# Substitutions in a minibinder against a bacterial hydrolase

The site on this bacterial hydrolase poses a problem of mixed chemistry. Aromatic and small nonpolar side chains lie among acidic and basic ones, so a binder must cover hydrophobic surface without burying unpaired charges. All structures and outcomes here come from computation, and experiments might show different effects.

Target sequence: MRIAIDFDGTIVEHRYPRIGKEIPFAIATLKQLQTERHLLVLWTVREGKLLDEAVDFCRKRGLEFYAVNANHPEEEVRNDMTSPCRKVVADLYIDDLNVGKLPDWGAIYEMIHNRWSYERYLNEIHGFEKQKKISIWKRIFR

Starting binder sequence: GKTKLQLLDEEARRAQKKAEREASEENFERLAELAKETLREFERRVEENGGEASEEDEKIYDRANFYYYVAPDQKKLHAEEEAAQ

Backbone model:
Amino acid sequence: MRIAIDFDGTIVEHRYPRIGKEIPFAIATLKQLQTERHLLVLWTVREGKLLDEAVDFCRKRGLEFYAVNANHPEEEVRNDMTSPCRKVVADLYIDDLNVGKLPDWGAIYEMIHNRWSYERYLNEIHGFEKQKKISIWKRIFR
Amino acid sequence: GKTKLQLLDEEARRAQKKAEREASEENFERLAELAKETLREFERRVEENGGEASEEDEKIYDRANFYYYVAPDQKKLHAEEEAAQ
């Protein structure tokens, strides 16, 4: 899967223009997803030196992206010479500014690893938290 | 009823959420211990079932194995960040 990932508020606490503390498990999860053959694209409002610092922060922790603010590496070079407002095309977007809430990195891993929708993820954790479900077979045969 | 493996997995997932929300050596250590216990219970179940595991149990194993290796590294990184401040 191709996955576009924001930096501030997603990988690190949002302290823009400074780099906040890493959100625990963020980089470890992203590295694991790469071993599972996902393509990770960094998609951030950071530019220039601020962007270089964010990329360096991740690289020092063993995370290198397939592309940065681009669809692939060759596009990176062209985009660096201009300031295009282009959508990065991905199968999934991990960003704290979505219309919902950014799940914890454990939940993000489970959904991607298991190929679960968010609704299915919620059913897996909430359906078993309420009460012991009565088997539909027990209802039918009673 | 939930199996012991499922209960351990739920506890480990809660511990991961807590360690993410509230980083501390204690919280990372607790996650590592729960992951280790989950892996032990998985192995016990596999032995009971003639070397087989359900797809659901295999997903629990994958999570627990990930936490088992990652939690100690997160503890170390946390300690290094505290020292650098």
């Amino acid at each position: 899967m191709r996955i576009a990932i924001d930096f501030d508020g997603t990988i690190v606490e949002h302290r823009y223009p400074r780099i906040g503390k890493e959100i625990p498990f963020a980089i470890a999860t992203l590295k694991q997803l790469q071993t599972e053959r996902h393509l990770l694209v960094l998609w951030t409002v950071r530019e220039g030196k601020l962007l270089d610092e964010a990329v360096d922060f991740c690289r020092k922790r063993g995370l290198e992206f397939y592309a940065v603010n681009a669809n692939h590496p060759e596009e990176e070079v062209r985009n660096d010479m201009t300031s295009p407002c282009r959508k990065v095309v991905a199968d999934l977007y991990i960003d704290d500014l979505n219309v919902g809430k950014l799940p914890d990195w454990g939940a993000i891993y489970e959904m991607i690893h298991n190929r679960w929708s968010y609704e299915r993820y919620l059913n897996e954790i909430h359906g078993f938290e309420k009460q012991k479900k009565i088997s539909i077979w027990k209802r039918i045969f009673r | 009823g939930k199996t012991k493996l499922q209960l351990l997995d739920e506890e480990a997932r809660r511990a991961q959420k807590k360690a993410e929300r509230e980083a501390s050596e204690e919280n990372f250590e607790r996650l590592a211990e729960l992951a280790k216990e989950t892996l032990r219970e998985f192995e016990r179940r596999v032995e009971e079932n003639g070397g087989e595991a359900s797809e659901e149990d295999e997903k629990i194993y994958d999570r627990a194995n990930f936490y088992y290796y990652v939690a100690p590294d997160q503890k170390k990184l946390h300690a290094e960040e505290e020292a650098a401040q």

The 85-residue binder has three helices. Its Gln16, Ala19 and Glu20 (helix 1), Phe28 and Leu31 (helix 2), and Val70 and Gln74 (helix 3) surround Phe25 in a target loop. Helix 3 also reaches target Glu110, His113 and Asn114.

## Trial 1: E20D, D62A, F66D and E81R

Binder Glu20 hydrogen-bonds to the backbone of target Trp105, and Asp62 bonds to target His113. Binder Phe66 rests against target Ala28, Thr29 and Gln32, while Glu81 lies near target Glu22. In the prediction, these substitutions seem to hurt binding severely, and they are dropped. No reliable pose emerges. Replacing a packed ring with a carboxylate is plausibly costly, but the individual effects cannot be separated.

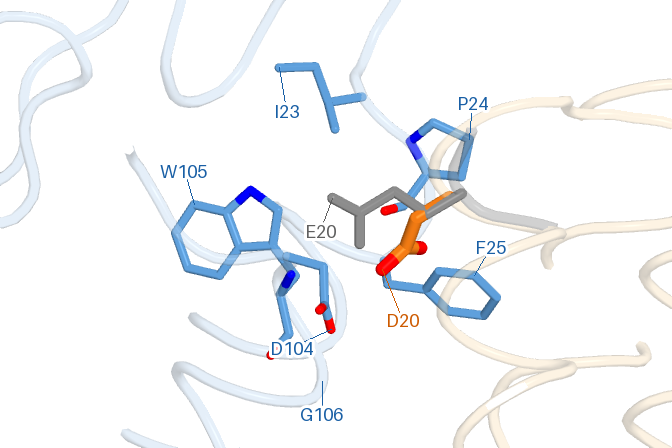
E20D laid onto the earlier pose, with the old side chain gray, the new one orange and target residues, including Phe25, Asp104 and Trp105, blue. In every panel, a dashed line is a polar contact in that particular model; the text follows the consensus of the predictions, so the two can differ.

## Trial 2: R13N, Q16L, D62E and P72K

Binder Arg13 grazes target Ile125, Gln16 contacts target Phe25 and the Gly106 backbone, and Asp62 bonds to target His113. Binder Pro72 has no consistent partner. The predicted effect on binding is a large reduction, so the starting design stays. The variant cannot be placed reliably, and disrupted hydrogen bonds at positions 16 and 62 are only one possible cause.

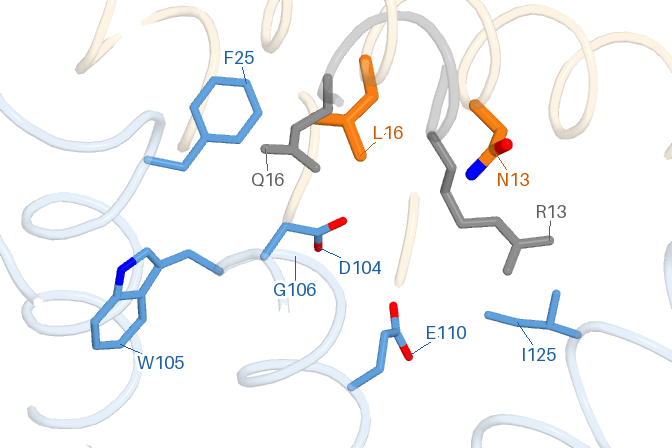
Q16L and R13N near target Phe25, Gly106, Glu110 and Ile125.

## Trial 3: Q85W

Gln85, at the binder's C-terminus, makes no lasting target contact. The variant shows essentially no change in computed affinity and is not kept. Trp85 lies against target Lys21, while binder Lys59 loses its hydrogen bond to target Asn114. A contact from a presumably mobile chain end may be worth little.

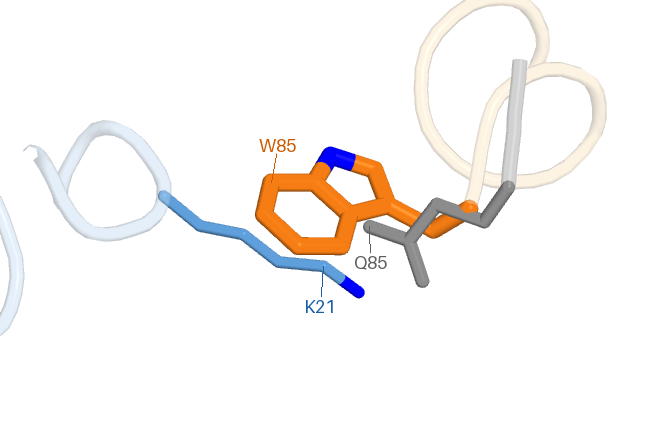
Q85W beside target Lys21.

## Trial 4: K17N, D62Q, F66T and V70S

Binder Lys17 touches target Asp104, and Asp62 bonds to target His113. Binder Phe66 and Val70 together cover target Phe25, Ala28, Thr29 and Gln32. The set appears to weaken modelled binding greatly and is discarded. No dependable pose results. Smaller, polar residues at 66 and 70 may remove hydrophobic packing, although neither substitution is isolated.

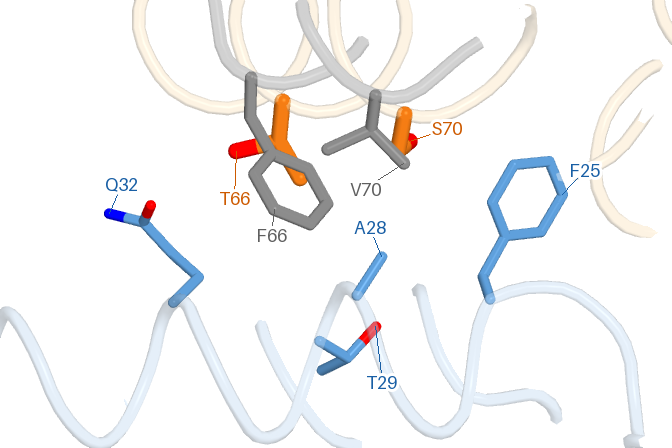
F66T and V70S with target Phe25, Ala28, Thr29 and Gln32.

## Trial 5: D73E

Asp73, on binder helix 3, has no stable target partner. Judged against the running best, the predicted effect on binding is an improvement, and D73E is carried forward. Glu73 forms a salt bridge with target Lys31 and touches target Ala28, suggesting that the extra methylene supplies the necessary reach. Binder Gln74 also gains a hydrogen bond to target Glu22, although binder Lys59 loses its bond to target Asn114 and approaches the like-charged target Arg120.

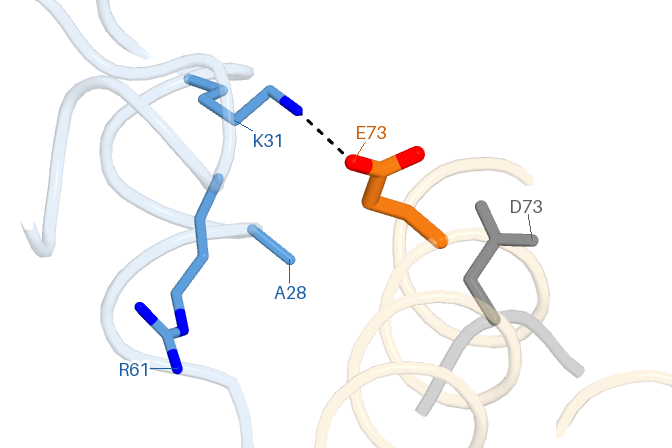
D73E with target Ala28, Lys31 and Arg61.

## Trial 6: A19S

The methyl group of binder Ala19 sits against target Phe25. The variant shows a loss in predicted affinity, and alanine stays. Ser19 still meets the ring, but the binder shifts: its Gln16 leaves target Phe25, its Glu20 leaves target Trp105, and its Phe66 reaches target Gly106. The added hydroxyl probably fits poorly in a tight, nonpolar space.

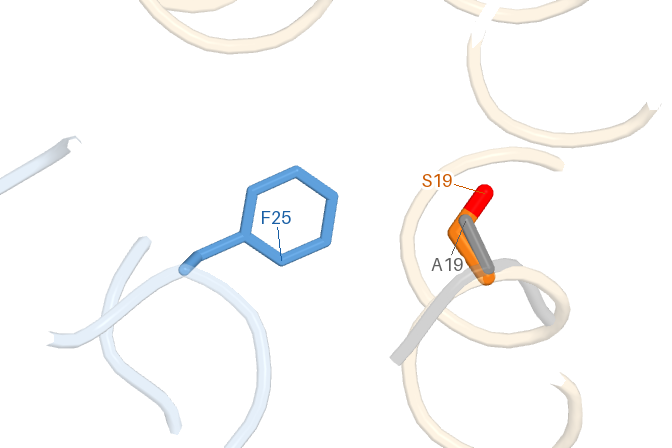
A19S beside target Phe25, with the old binder laid onto the new pose.

## Trial 7: E55Q

Glu55, on binder helix 3, only brushes target Arg120. Removing its charge seems neutral for predicted binding, and the running best stands. Gln55 makes no persistent contact, consistent with a peripheral position.

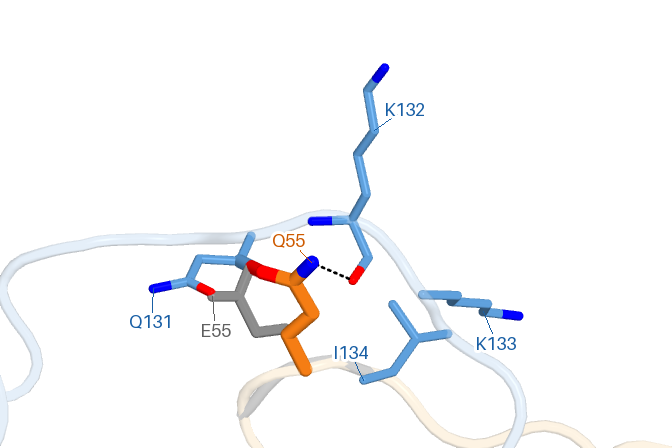
E55Q with target Gln131, Lys132, Lys133 and Ile134, the old binder laid onto the new pose.

## Trial 8: A19I

This substitution puts a larger, branched hydrocarbon where binder Ala19 meets target Phe25. The computed effect on binding is a large reduction, and the variant is dropped. It has no trustworthy pose. Since isoleucine is nonpolar, crowding is the likelier explanation.

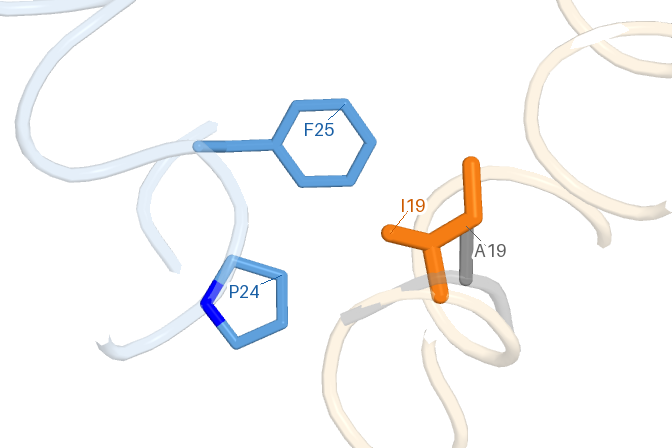
A19I laid onto the earlier pose, beside target Phe25.

## Trial 9: E73G

Binder Glu73 pairs with target Lys31 and lies against target Ala28. The glycine variant shows a large loss in predicted affinity, so glutamate is retained. Both contacts disappear, as do those of binder Gln74 with target Glu22 and binder Leu77 with target Arg61. Glycine probably loosens the helix as well as removing the salt bridge.

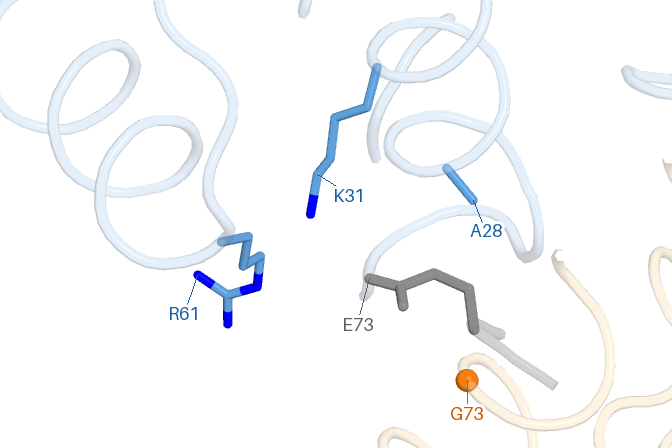
E73G with target Ala28, Lys31 and Arg61.

## Trial 10: E20S

Binder Glu20 contacts target Ile23, Phe25, Asp104 and Trp105, bonding to the Trp105 backbone while sitting near the Asp104 carboxylate. Serine appears to help modelled binding and joins the running best. Ser20 only skims the target, but binder Gln16 now hydrogen-bonds to target Asp104, and binder Lys17 gains a salt bridge to that aspartate and a hydrogen bond to target Tyr121. Relief of charge repulsion, together with these new bonds, probably outweighs the lost contacts.

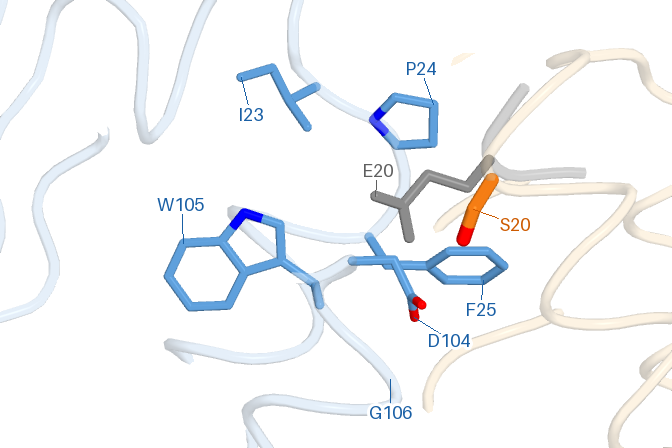
E20S with target Ile23, Pro24, Phe25, Asp104 and Trp105.

## Trial 11: L77M

Leu77, on binder helix 3, rests on target Ile27 and Arg61. The predicted effect on binding is neutral, and leucine stays. Met77 keeps both contacts and adds target Ala28. The greater flexibility of methionine may offset the extra packing.

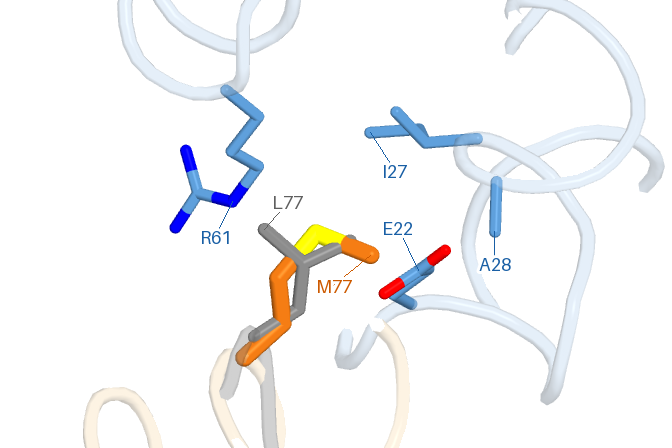
L77M with target Glu22, Ile27, Ala28 and Arg61.

## Trial 12: F66Y

In the running best, binder Phe66 contacts target Thr29, Gln32 and Tyr109. The variant shows no clear change in computed affinity and is not adopted. Tyr66 hydrogen-bonds to target Thr29 and exchanges contact with target Gln32 for Gly106. The new bond may only repay the cost of removing water from the hydroxyl.

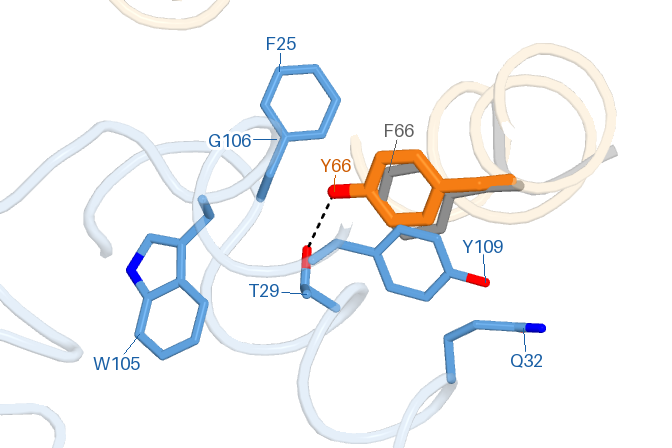
F66Y with target Thr29, Gln32, Gly106 and Tyr109.

## Trial 13: K17T, D62A, F66M and L77K

Binder Lys17 engages target Asp104 and Tyr121, and Asp62 bonds to target His113. Binder Phe66 covers target Thr29, Gln32 and Tyr109, while Leu77 meets target Ile27 and Arg61. The combination seems to hurt predicted binding badly and is rejected. With no reliable pose, the cause is uncertain. Lost polar bonds, the missing ring and a lysine near target Arg61 could all contribute.

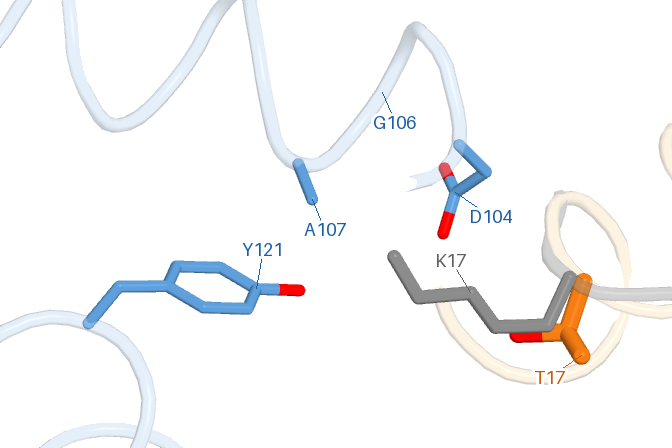
K17T laid onto the earlier pose, with target Asp104, Gly106, Ala107 and Tyr121.

## Trial 14: Q16F

Binder Gln16 touches target Phe25 and hydrogen-bonds to target Asp104. Against the running best, the modelled effect on binding is neutral, and glutamine remains. Phe16 lies against target Phe25 and Gly106, but the hydrogen bond is gone, and binder Lys17 loses target Asp104 and Tyr121. Nonpolar gains apparently balance polar losses.

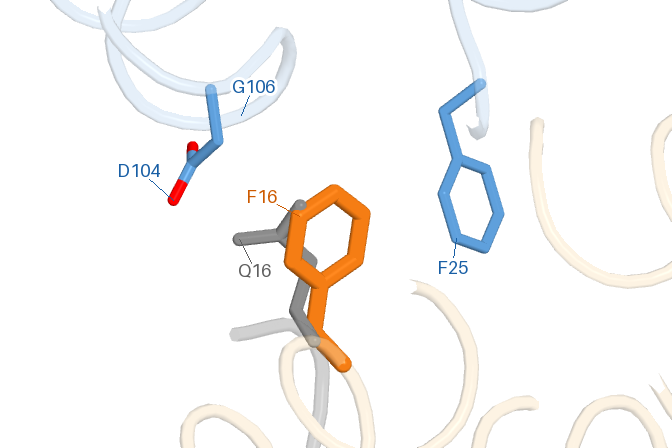
Q16F with target Phe25, Asp104 and Gly106.

## Trial 15: D9S, K59Y, L77W and E82Q

Binder Asp9 and Glu82 have no regular target partners. Binder Lys59 touches target Trp116 and pairs with target Glu124, while Leu77 meets target Ile27 and Arg61. The variant shows a gain in predicted affinity, and all four substitutions are carried forward.

Tyr59 rests against target Asn114 and Trp116, and Trp77 against target Arg61, while Ser9 and Gln82 remain unengaged. Binder Arg13 gains a salt bridge to target Glu110, although binder Lys17 and Glu73 lose some packing. Aromatic rings generally associate well with tryptophan and arginine, which may explain the gain, but no single substitution can be credited.

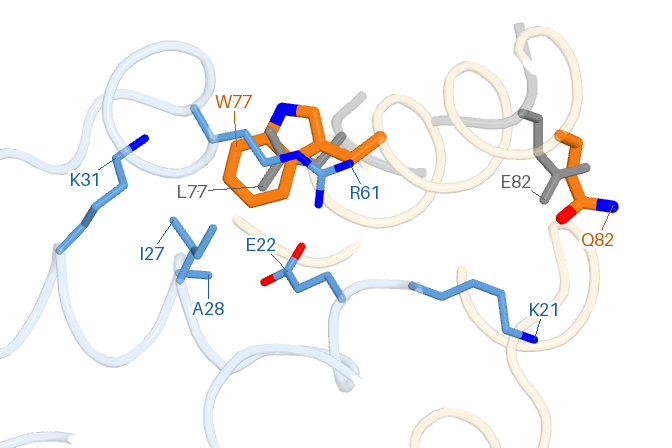
L77W and E82Q with target Lys21, Glu22, Ile27 and Arg61.

## Trial 16: A19Q

Binder Ala19, still against target Phe25, is replaced by a longer, flexible amide. This appears to weaken predicted binding sharply, and the running best is unchanged. Gln19 keeps the contact, but binder Phe28 loses target Phe25, and binder Asp62 and Arg63 lose target Tyr109. The added bulk probably pushes the surfaces apart.

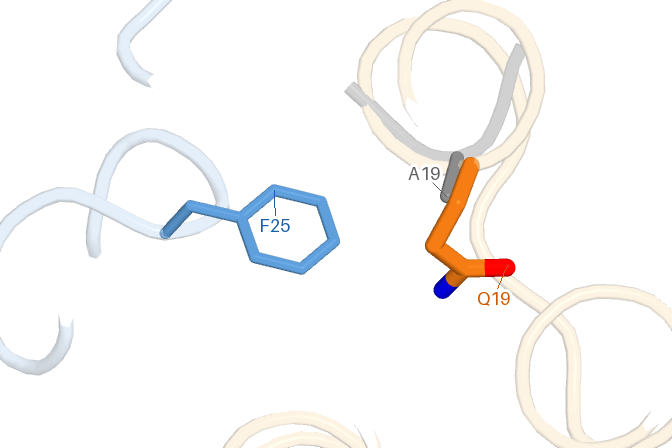
A19Q beside target Phe25.

## The resulting design and what the target favors

The overall best design comes from trial 15 and carries D9S, E20S, K59Y, D73E, L77W and E82Q. It is predicted to bind far better than the starting design, and its interface is modelled with confidence.

Final binder sequence: GKTKLQLLSEEARRAQKKASREASEENFERLAELAKETLREFERRVEENGGEASEEDEYIYDRANFYYYVAPEQKKWHAEEQAAQ

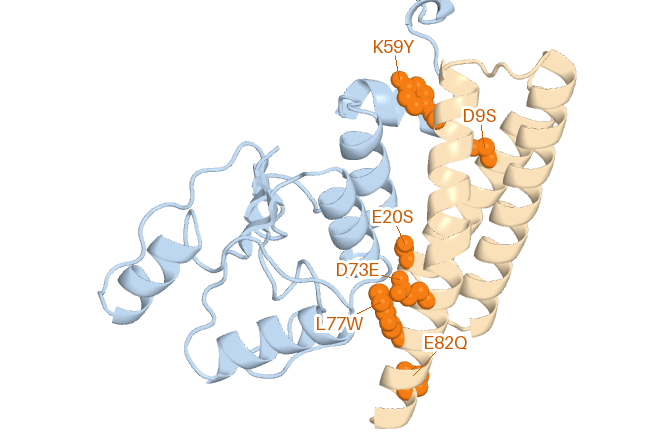
The final complex, with the target pale blue, the binder pale orange and side chains that differ from the start as orange spheres.

The predictions favor a close-fitting enclosure of target Phe25, formed by binder Gln16, Ala19, Phe28, Leu31, Tyr67, Val70 and Gln74. Position 19 appears to need a very small side chain, since serine, isoleucine and glutamine all fare worse than alanine. Nearby, position 66 accepts either phenylalanine or tyrosine.

Around this core, the predictions favor complementary charges with enough reach: binder Glu73 for target Lys31, Lys17 for target Asp104, and Arg13 and Arg63 for target Glu110. At binder position 20, beside target Asp104, a small neutral serine is preferred to glutamate. Aromatic residues at 59 and 77 are supported only as part of a group. Keeping binder Asp62 against target His113 seems prudent, because every variant that replaces it fares far worse, although none changes it alone.

The changes to avoid, by these predictions, are added bulk at 19, glycine at 73, and the simultaneous replacement of several established contacts. Extra contacts alone, as with Q85W or L77M, need not raise predicted affinity.